The target is a co-chaperone DjlA N-terminal domain-containing protein from an unclassified Imperialibacter: MNAINDTMSYAIDRLQQEYQRYRPAKLTLEQFTYLVQMFPSLLVSMSDGVLDKEEWDAVLRAAENLGKNLAASPDEVESLSDVYKTEFRYLIDNSERWRKKFINALNDFLKEDPTAKDLVLESMYLFANATDGISSAEQKLIDELSSRLDLNN

The starting design is a 71-residue minibinder: RKPMTPEELSEYVREILRDEVPGATPEQAQSILVFAQMMLLVKMPDADETDVYQEVKRTYERIRAEYDAAQ

In silico complex, binder last:
């Protein structure tokens, strides 16, 4: 196994420890890191104040994809997918509480793994496009998050 | 929203993966595959998940093999 900071940041590990005091979700550090990487896209989905059916369907498909790829065994795919769906809903409903903490942890992670920057950026645009085009509110939020997370470097 | 043809899917997968696959560590490779699959599934809501997963994995392995052979 590589050194801890080759794949995961200490900031994400510390965030997970705090998060777990409020959420019974059982995620490995790797699985939680994907939740953190998806958080900007959840914010974009909510930027105009309404989470419509198409936006929620996109979130659900992301959760199912994470479950299929990250479950320890095929028997655990559905369970892990359901955990991601539940935690995505929670973060959507509680984004103000967690916004600074998730974005700060993600920023530290992206400094150590710059390959993830393009993935985060493209995911935000994908979720903005889940409805009919990108609204000005969505574009403004993507620009702000891209600047905050240094995604264009 | 109109579904992609198989040819358009293949080209979009190649665009996503082209710059990300060379030099990727095993951990980075997993992130690349997961995100590419997610992006295609969200963009193509009518697509068969198995077809998307197979195309992403096949394209990744092709790009990786070309890179490894060039080293």
């Amino acid at each position: 196994m590589n050194a801890i900071n080759d794949t995961m940041s200490y900031a994400i590990d510390r965030l997970q420890q705090e998060y777990q005091r409020y959420r019974p979700a059982k995620l490995t550090l790797e699985q939680f890191t994907y939740l953190v990487q998806m958080f900007p896209s959840l914010l974009v989905s909510m930027s105009d104040g309404v989470l419509d059916k198409e936006e929620w369907d996109a979130v659900l498909r992301a959760a199912e994809n994470l479950g299929k790829n990250l479950a320890a065994s095929p028997d655990e795919v559905e369970s892990l997918s359901d955990v991601y769906k539940t935690e995505f809903r929670y973060l959507i409903d509680n984004s103000e509480r967690w916004r600074k903490k998730f974005i700060n942890a993600l920023n530290d992670f992206l400094k150590e793994d710059p390959t993830a920057k393009d993935l985060v950026l493209e995911s935000m645009y994908l979720f903005a496009n889940a409805t009919d085009g990108i609204s000005s509110a969505e574009q403004k939020l993507i620009d702000e998050l891209s600047s905050r997370l240094d995604l264009n470097n | 929203r109109k579904p992609m043809t198989p040819e358009e899917l293949s080209e979009y997968v190649r665009e996503i993966l082209r710059d990300e696959v060379p030099g990727a560590t095993p951990e980075q490779a997993q992130s690349i595959l997961v995100f590419a699959q997610m992006m295609l599934l969200v963009k193509m809501p009518d697509a068969d998940e198995t077809d998307v997963y197979q195309e992403v994995k096949r394209t990744y392995e092709r790009i990786r093999a070309e890179y490894d052979a060039a080293q």

The site is largely helical. The binder's second helix lies across a mostly hydrophobic patch that includes target Tyr34, Met38, Ala62, Leu119 and Leu126, bordered by polar residues such as Arg61, Asn65, Asp118 and Glu122. All structures here are computed, and each outcome comes from comparing predicted interfaces, with nothing measured. Changes are to the binder, and each is made on the incumbent, the best design so far.

## Design 1: E20A/E27L/K43M

Binder Glu20, in helix 1, sits near the like-charged target Asp118; Glu27 and Lys43, in helix 2, graze target Asn2 and Leu126. Together, the changes are predicted to hinder binding severely. No reliable pose emerges, and these sparse contacts do not explain why. The starting design stays.

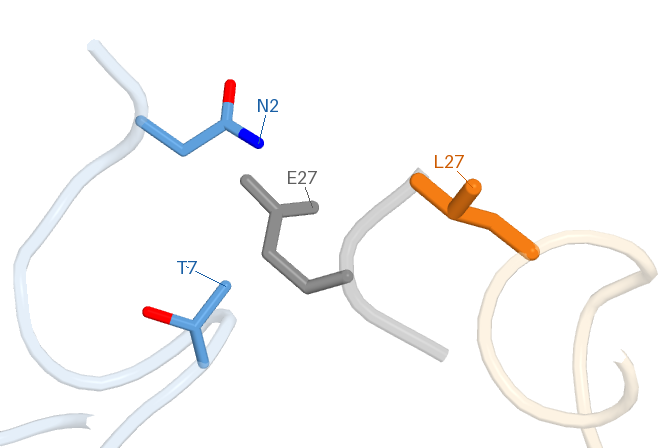
E27L overlaid on the earlier pose near target Asn2 and Thr7, with the old side chain gray, the new orange and target residues blue. The close-ups each come from a single predicted structure, whose polar contacts are dashed; the discussion ignores those that don't recur across predictions.

## Design 2: M4L

Met4, in the binder's N-terminal loop, has no lasting target contact. What M4L does is boost predicted binding, and it is kept. Leucine makes no steady contact either, though binder Glu20 now packs against target Asp118, so the benefit is probably indirect.

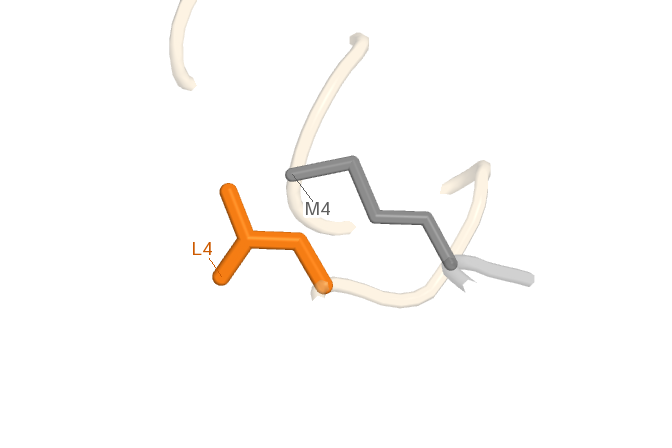
M4L, with no target residue close enough to draw.

## Design 3: I32S

Ile32, in binder helix 2, rests against target Thr115. For the I32S variant, predicted affinity declines, so it is dropped. Serine only brushes target Leu119; it is probably too small and polar to replace isoleucine's packing.

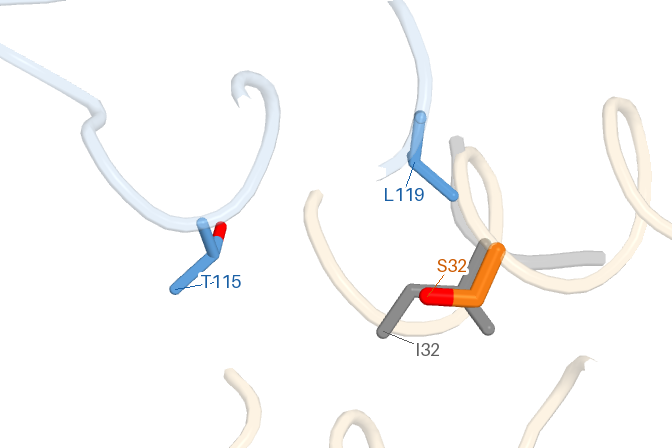
I32S beside target Thr115 and Leu119.

## Design 4: Q30W

Gln30, in binder helix 2, skims target Glu30, Tyr34, Asn69 and Leu70. With Q30W, the modelled binder holds the target more loosely, and the incumbent stands. Tryptophan adds no real packing, and the pose shifts, trading several contacts, including binder Val34's backbone hydrogen bond to target Asn65. Its bulk may force that rearrangement.

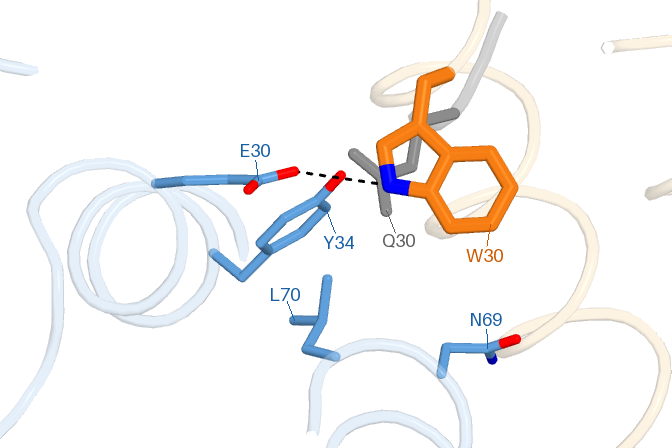
Q30W among target Glu30, Tyr34, Asn69 and Leu70.

## Design 5: Q28M

Gln28, in binder helix 2, hydrogen-bonds to target Asp113 and leans on Thr115. Q28M yields a binder expected to grip far less firmly than the incumbent, and is discarded. The complex has no trustworthy pose. Methionine lacks glutamine's amide, which likely suits this polar edge.

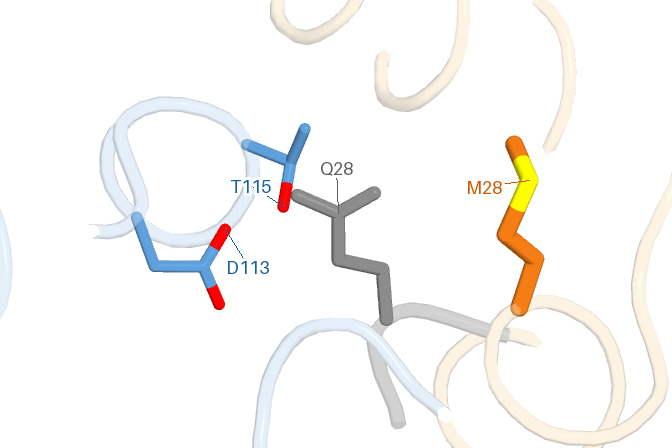
Q28M near target Asp113 and Thr115.

## Design 6: S31Y

Ser31, in binder helix 2, makes a backbone hydrogen bond with target Tyr34. For this binder, S31Y greatly hinders predicted binding and is rejected. The binder cannot be placed with confidence, plausibly because a ring does not fit where the helix runs so close to the target.

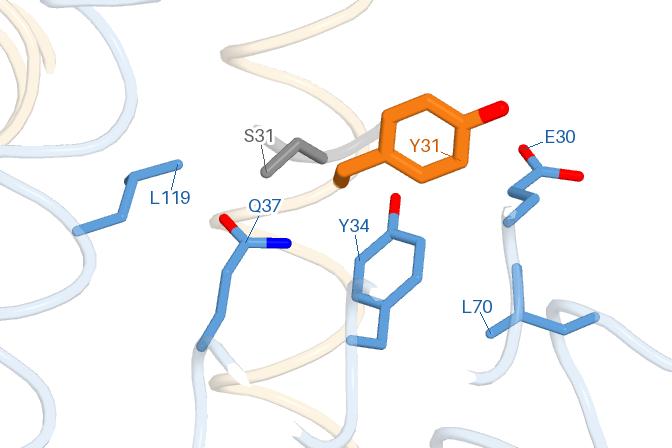
S31Y overlaid on the earlier pose, near target Tyr34, Gln37 and Leu119.

## Design 7: Q30Y

Binder Gln30 again starts with only glancing contacts around target Tyr34. Q30Y basically leaves predicted binding as it was, and is not adopted. Tyrosine merely grazes target Tyr34; elsewhere, binder Arg1 and Pro3 gain contacts while Glu20 loses packing. Neither aromatic tried here seems to find a pocket.

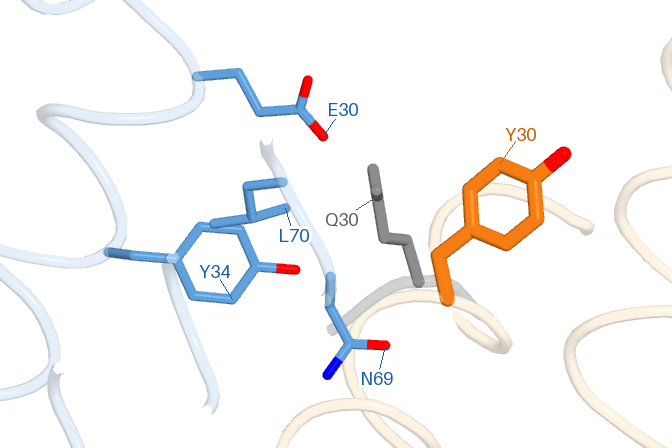
Q30Y among target Glu30, Tyr34, Asn69 and Leu70.

## Design 8: E20A/M38I/P45D

Binder Glu20 lies against target Thr115 and Asp118, and loop residue Pro45 brushes target Arg61. Binder Met38, in helix 2, nestles among target Met38, Ala62 and Phe127. For this variant, computed affinity declines sharply, and the incumbent remains. No dependable pose results. Branched isoleucine may fit methionine's space poorly, but any of the changes could be responsible.

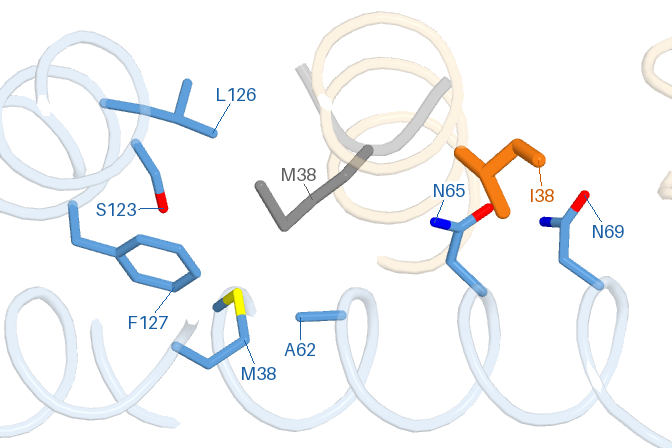
M38I overlaid on the earlier pose, near target Met38, Ala62 and Phe127.

## Design 9: K2L/V34F/M38Y

Binder Lys2, in the N-terminal loop, has no steady partner. Binder Val34 packs against target Tyr34 and Asn69, with a backbone hydrogen bond to Asn65, while binder Met38 occupies its hydrophobic patch. This combination is predicted to bind much more loosely and is set aside. Its placement is uncertain; two new rings on helix 2 may overcrowd the interface, though neither is tested alone.

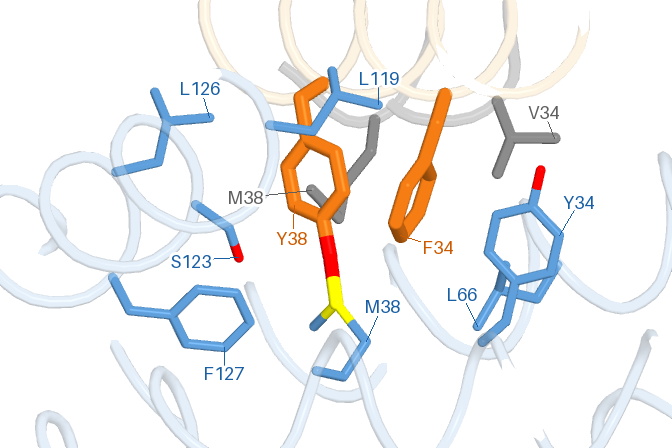
M38Y and V34F near target Tyr34, Met38, Leu66 and Phe127.

## Design 10: F35M

Phe35, midway along binder helix 2, contacts target Tyr34, Gln37, Met38, Leu119 and Ser123. F35M yields a binder predicted to grip more firmly, and it becomes the incumbent. Methionine retains only target Tyr34 and Leu119, but the pose shifts. Binder Arg1 gains a salt bridge to target Glu122 and contacts with Tyr125 and Gln139, while binder Glu20 and Glu49 leave like-charged neighbours. A flexible side chain may let the helix settle better.

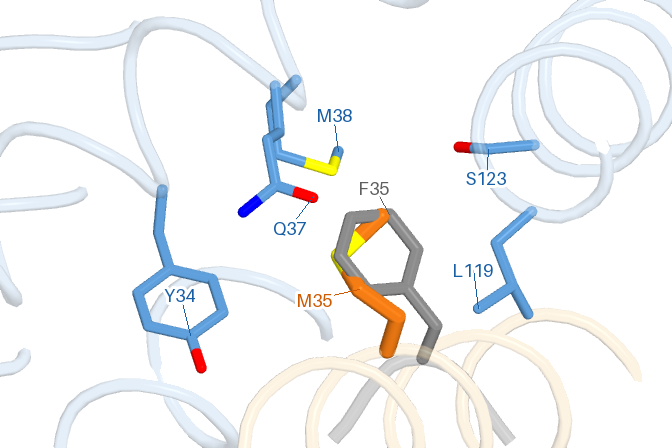
F35M among target Tyr34, Gln37, Met38, Leu119 and Ser123.

## Design 11: E20R

Binder Glu20 now only grazes target Thr115. E20R is predicted to hinder binding badly and is not kept. Arginine might seem a natural partner for target Asp118, yet no credible pose forms, and the contacts offer no explanation.

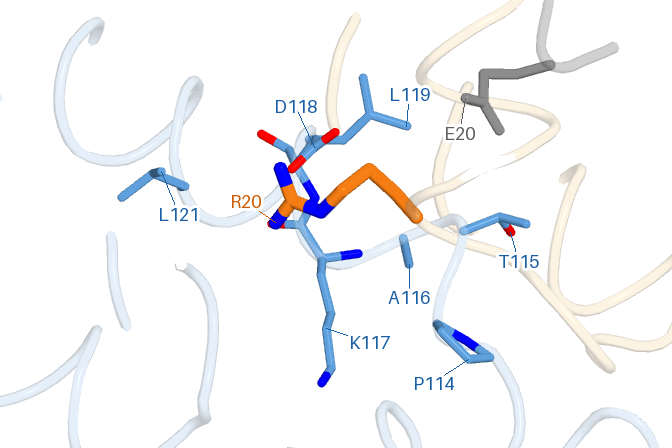
E20R overlaid on the earlier pose, near target Thr115, Lys117 and Asp118.

## Design 12: P3M

Pro3, in the binder's N-terminal loop, sits against target Ile134. What P3M does is reduce predicted binding drastically, so proline stays. The model finds no convincing pose. Proline's rigid ring may hold the loop in position, which methionine cannot do.

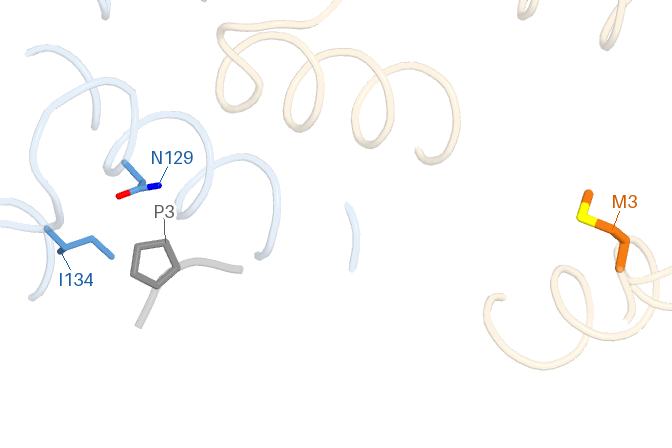
P3M overlaid on the earlier pose, near target Asn129 and Ile134.

## Design 13: E20F/I32M/M38S

Binder Glu20 skims target Thr115, binder Ile32 now meets target Leu119, and binder Met38 still contacts target Met38, Ala62 and Phe127. For this variant, expected affinity falls steeply, and it is discarded. The pose is unresolved. Serine could leave a hydrophobic gap at position 38, but the other changes may contribute.

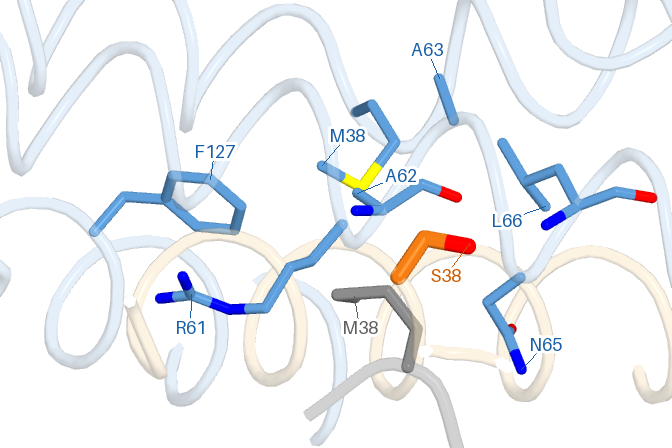
M38S overlaid on the earlier pose, near target Met38, Ala62, Leu66 and Phe127.

## Design 14: R1E/Y12W/Y53L

Binder Arg1 pairs with target Glu122 and contacts Tyr125 and Gln139. Binder Tyr12, in helix 1, packs against target Glu122, and Tyr53, in helix 3, brushes target Asn65. In the model, this variant binds more loosely, so the incumbent holds. Trp12 spreads over target Asp118, Leu119 and Glu122, but Leu53 has no steady partner and Glu1 loses the salt bridge. Reversing the charge near an acidic residue is a plausible cause.

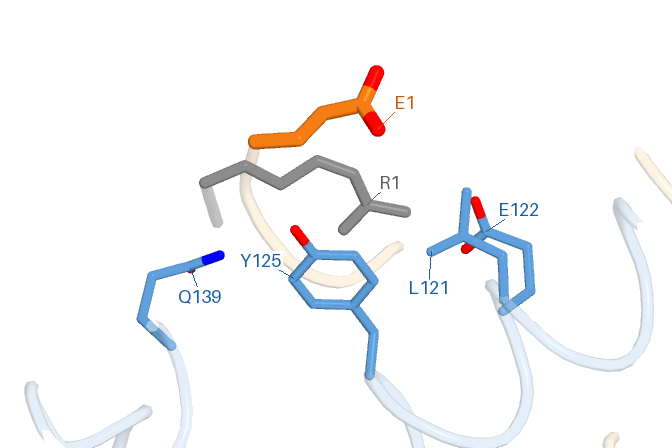
R1E near target Glu122, Tyr125 and Gln139.

## Design 15: Y12W/Q54K

Binder Tyr12 rests on target Glu122, while Gln54, in helix 3, has no stable contact. Y12W/Q54K yields a binder with a firmer predicted grip, and both changes carry forward. Trp12 again covers target Asp118, Leu119 and Glu122, whereas Lys54 finds no partner. The broader ring is the likelier contributor, though it is never tested alone.

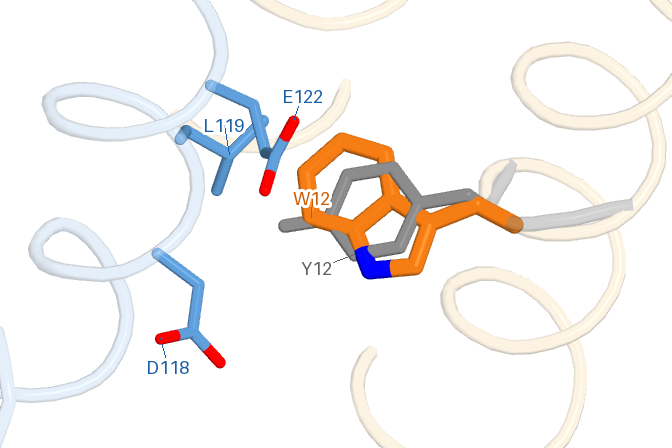
Y12W against target Asp118, Leu119 and Glu122.

## Design 16: E20Q/Q37L/L41E

Binder Glu20 grazes target Thr115. In binder helix 2, Gln37 hydrogen-bonds to target Asn69, and Leu41 packs against target Asn65, with a backbone hydrogen bond to Arg61. Together, these changes help predicted binding and are kept. Neutral Gln20 hydrogen-bonds to target Asp118, while Leu37 gives up its predecessor's bond. Glu41 preserves leucine's contacts, adding a hydrogen bond to target Asn65 and a salt bridge to Lys68. Better polar matching may explain the gain, but no single change can be credited.

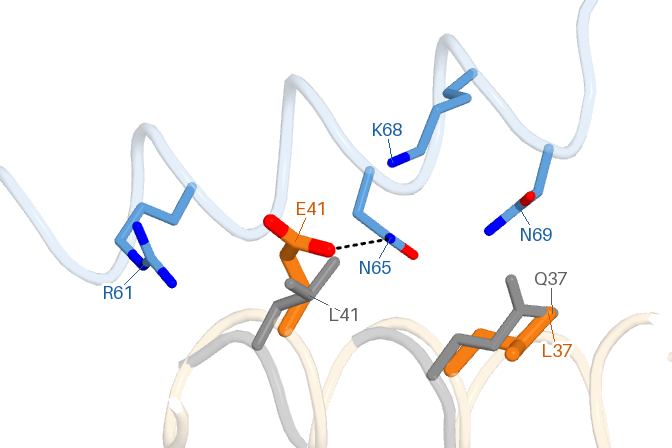
L41E and Q37L near target Arg61, Asn65, Lys68 and Asn69.

## What the target wants

Design 16 is the best overall, with a confidently modelled interface and far better predicted binding than the start. It carries M4L/Y12W/E20Q/F35M/Q37L/L41E/Q54K: RKPLTPEELSEWVREILRDQVPGATPEQAQSILVMALMMLEVKMPDADETDVYKEVKRTYERIRAEYDAAQ

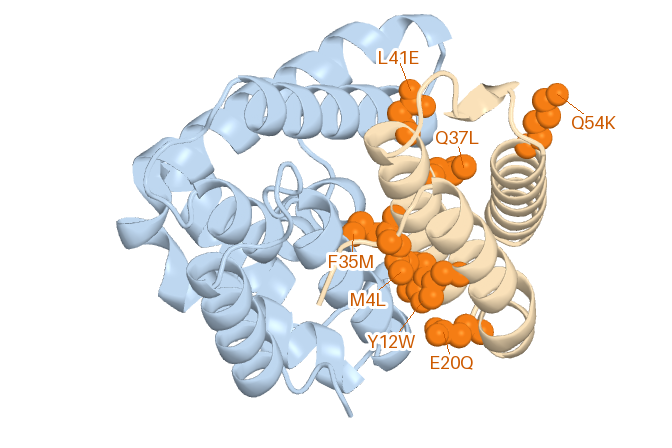
The final complex, target pale blue and binder pale orange, with side chains that differ from the start as orange spheres.

The predictions favor a hydrophobic face on binder helix 2: Ile32, Val34, Met35, Met38, Met39 and Val42. Position 35 does better with methionine than phenylalanine. Every variant replacing binder Met38 fares much worse, although each carries other changes.

Around that face, they favor small Ser31, polar Gln28, rigid Pro3 and leucine at position 4. With less certainty, since these were tested in combinations, they favor binder Arg1 against target Glu122, a broad Trp12 over target Leu119, neutral Gln20 beside target Asp118 and acidic Glu41 facing target Lys68.

They argue against tryptophan at binder position 30, tyrosine at 31, serine at 32, methionine at 3 or 28, and arginine at 20, however inviting the nearby negative charge looks.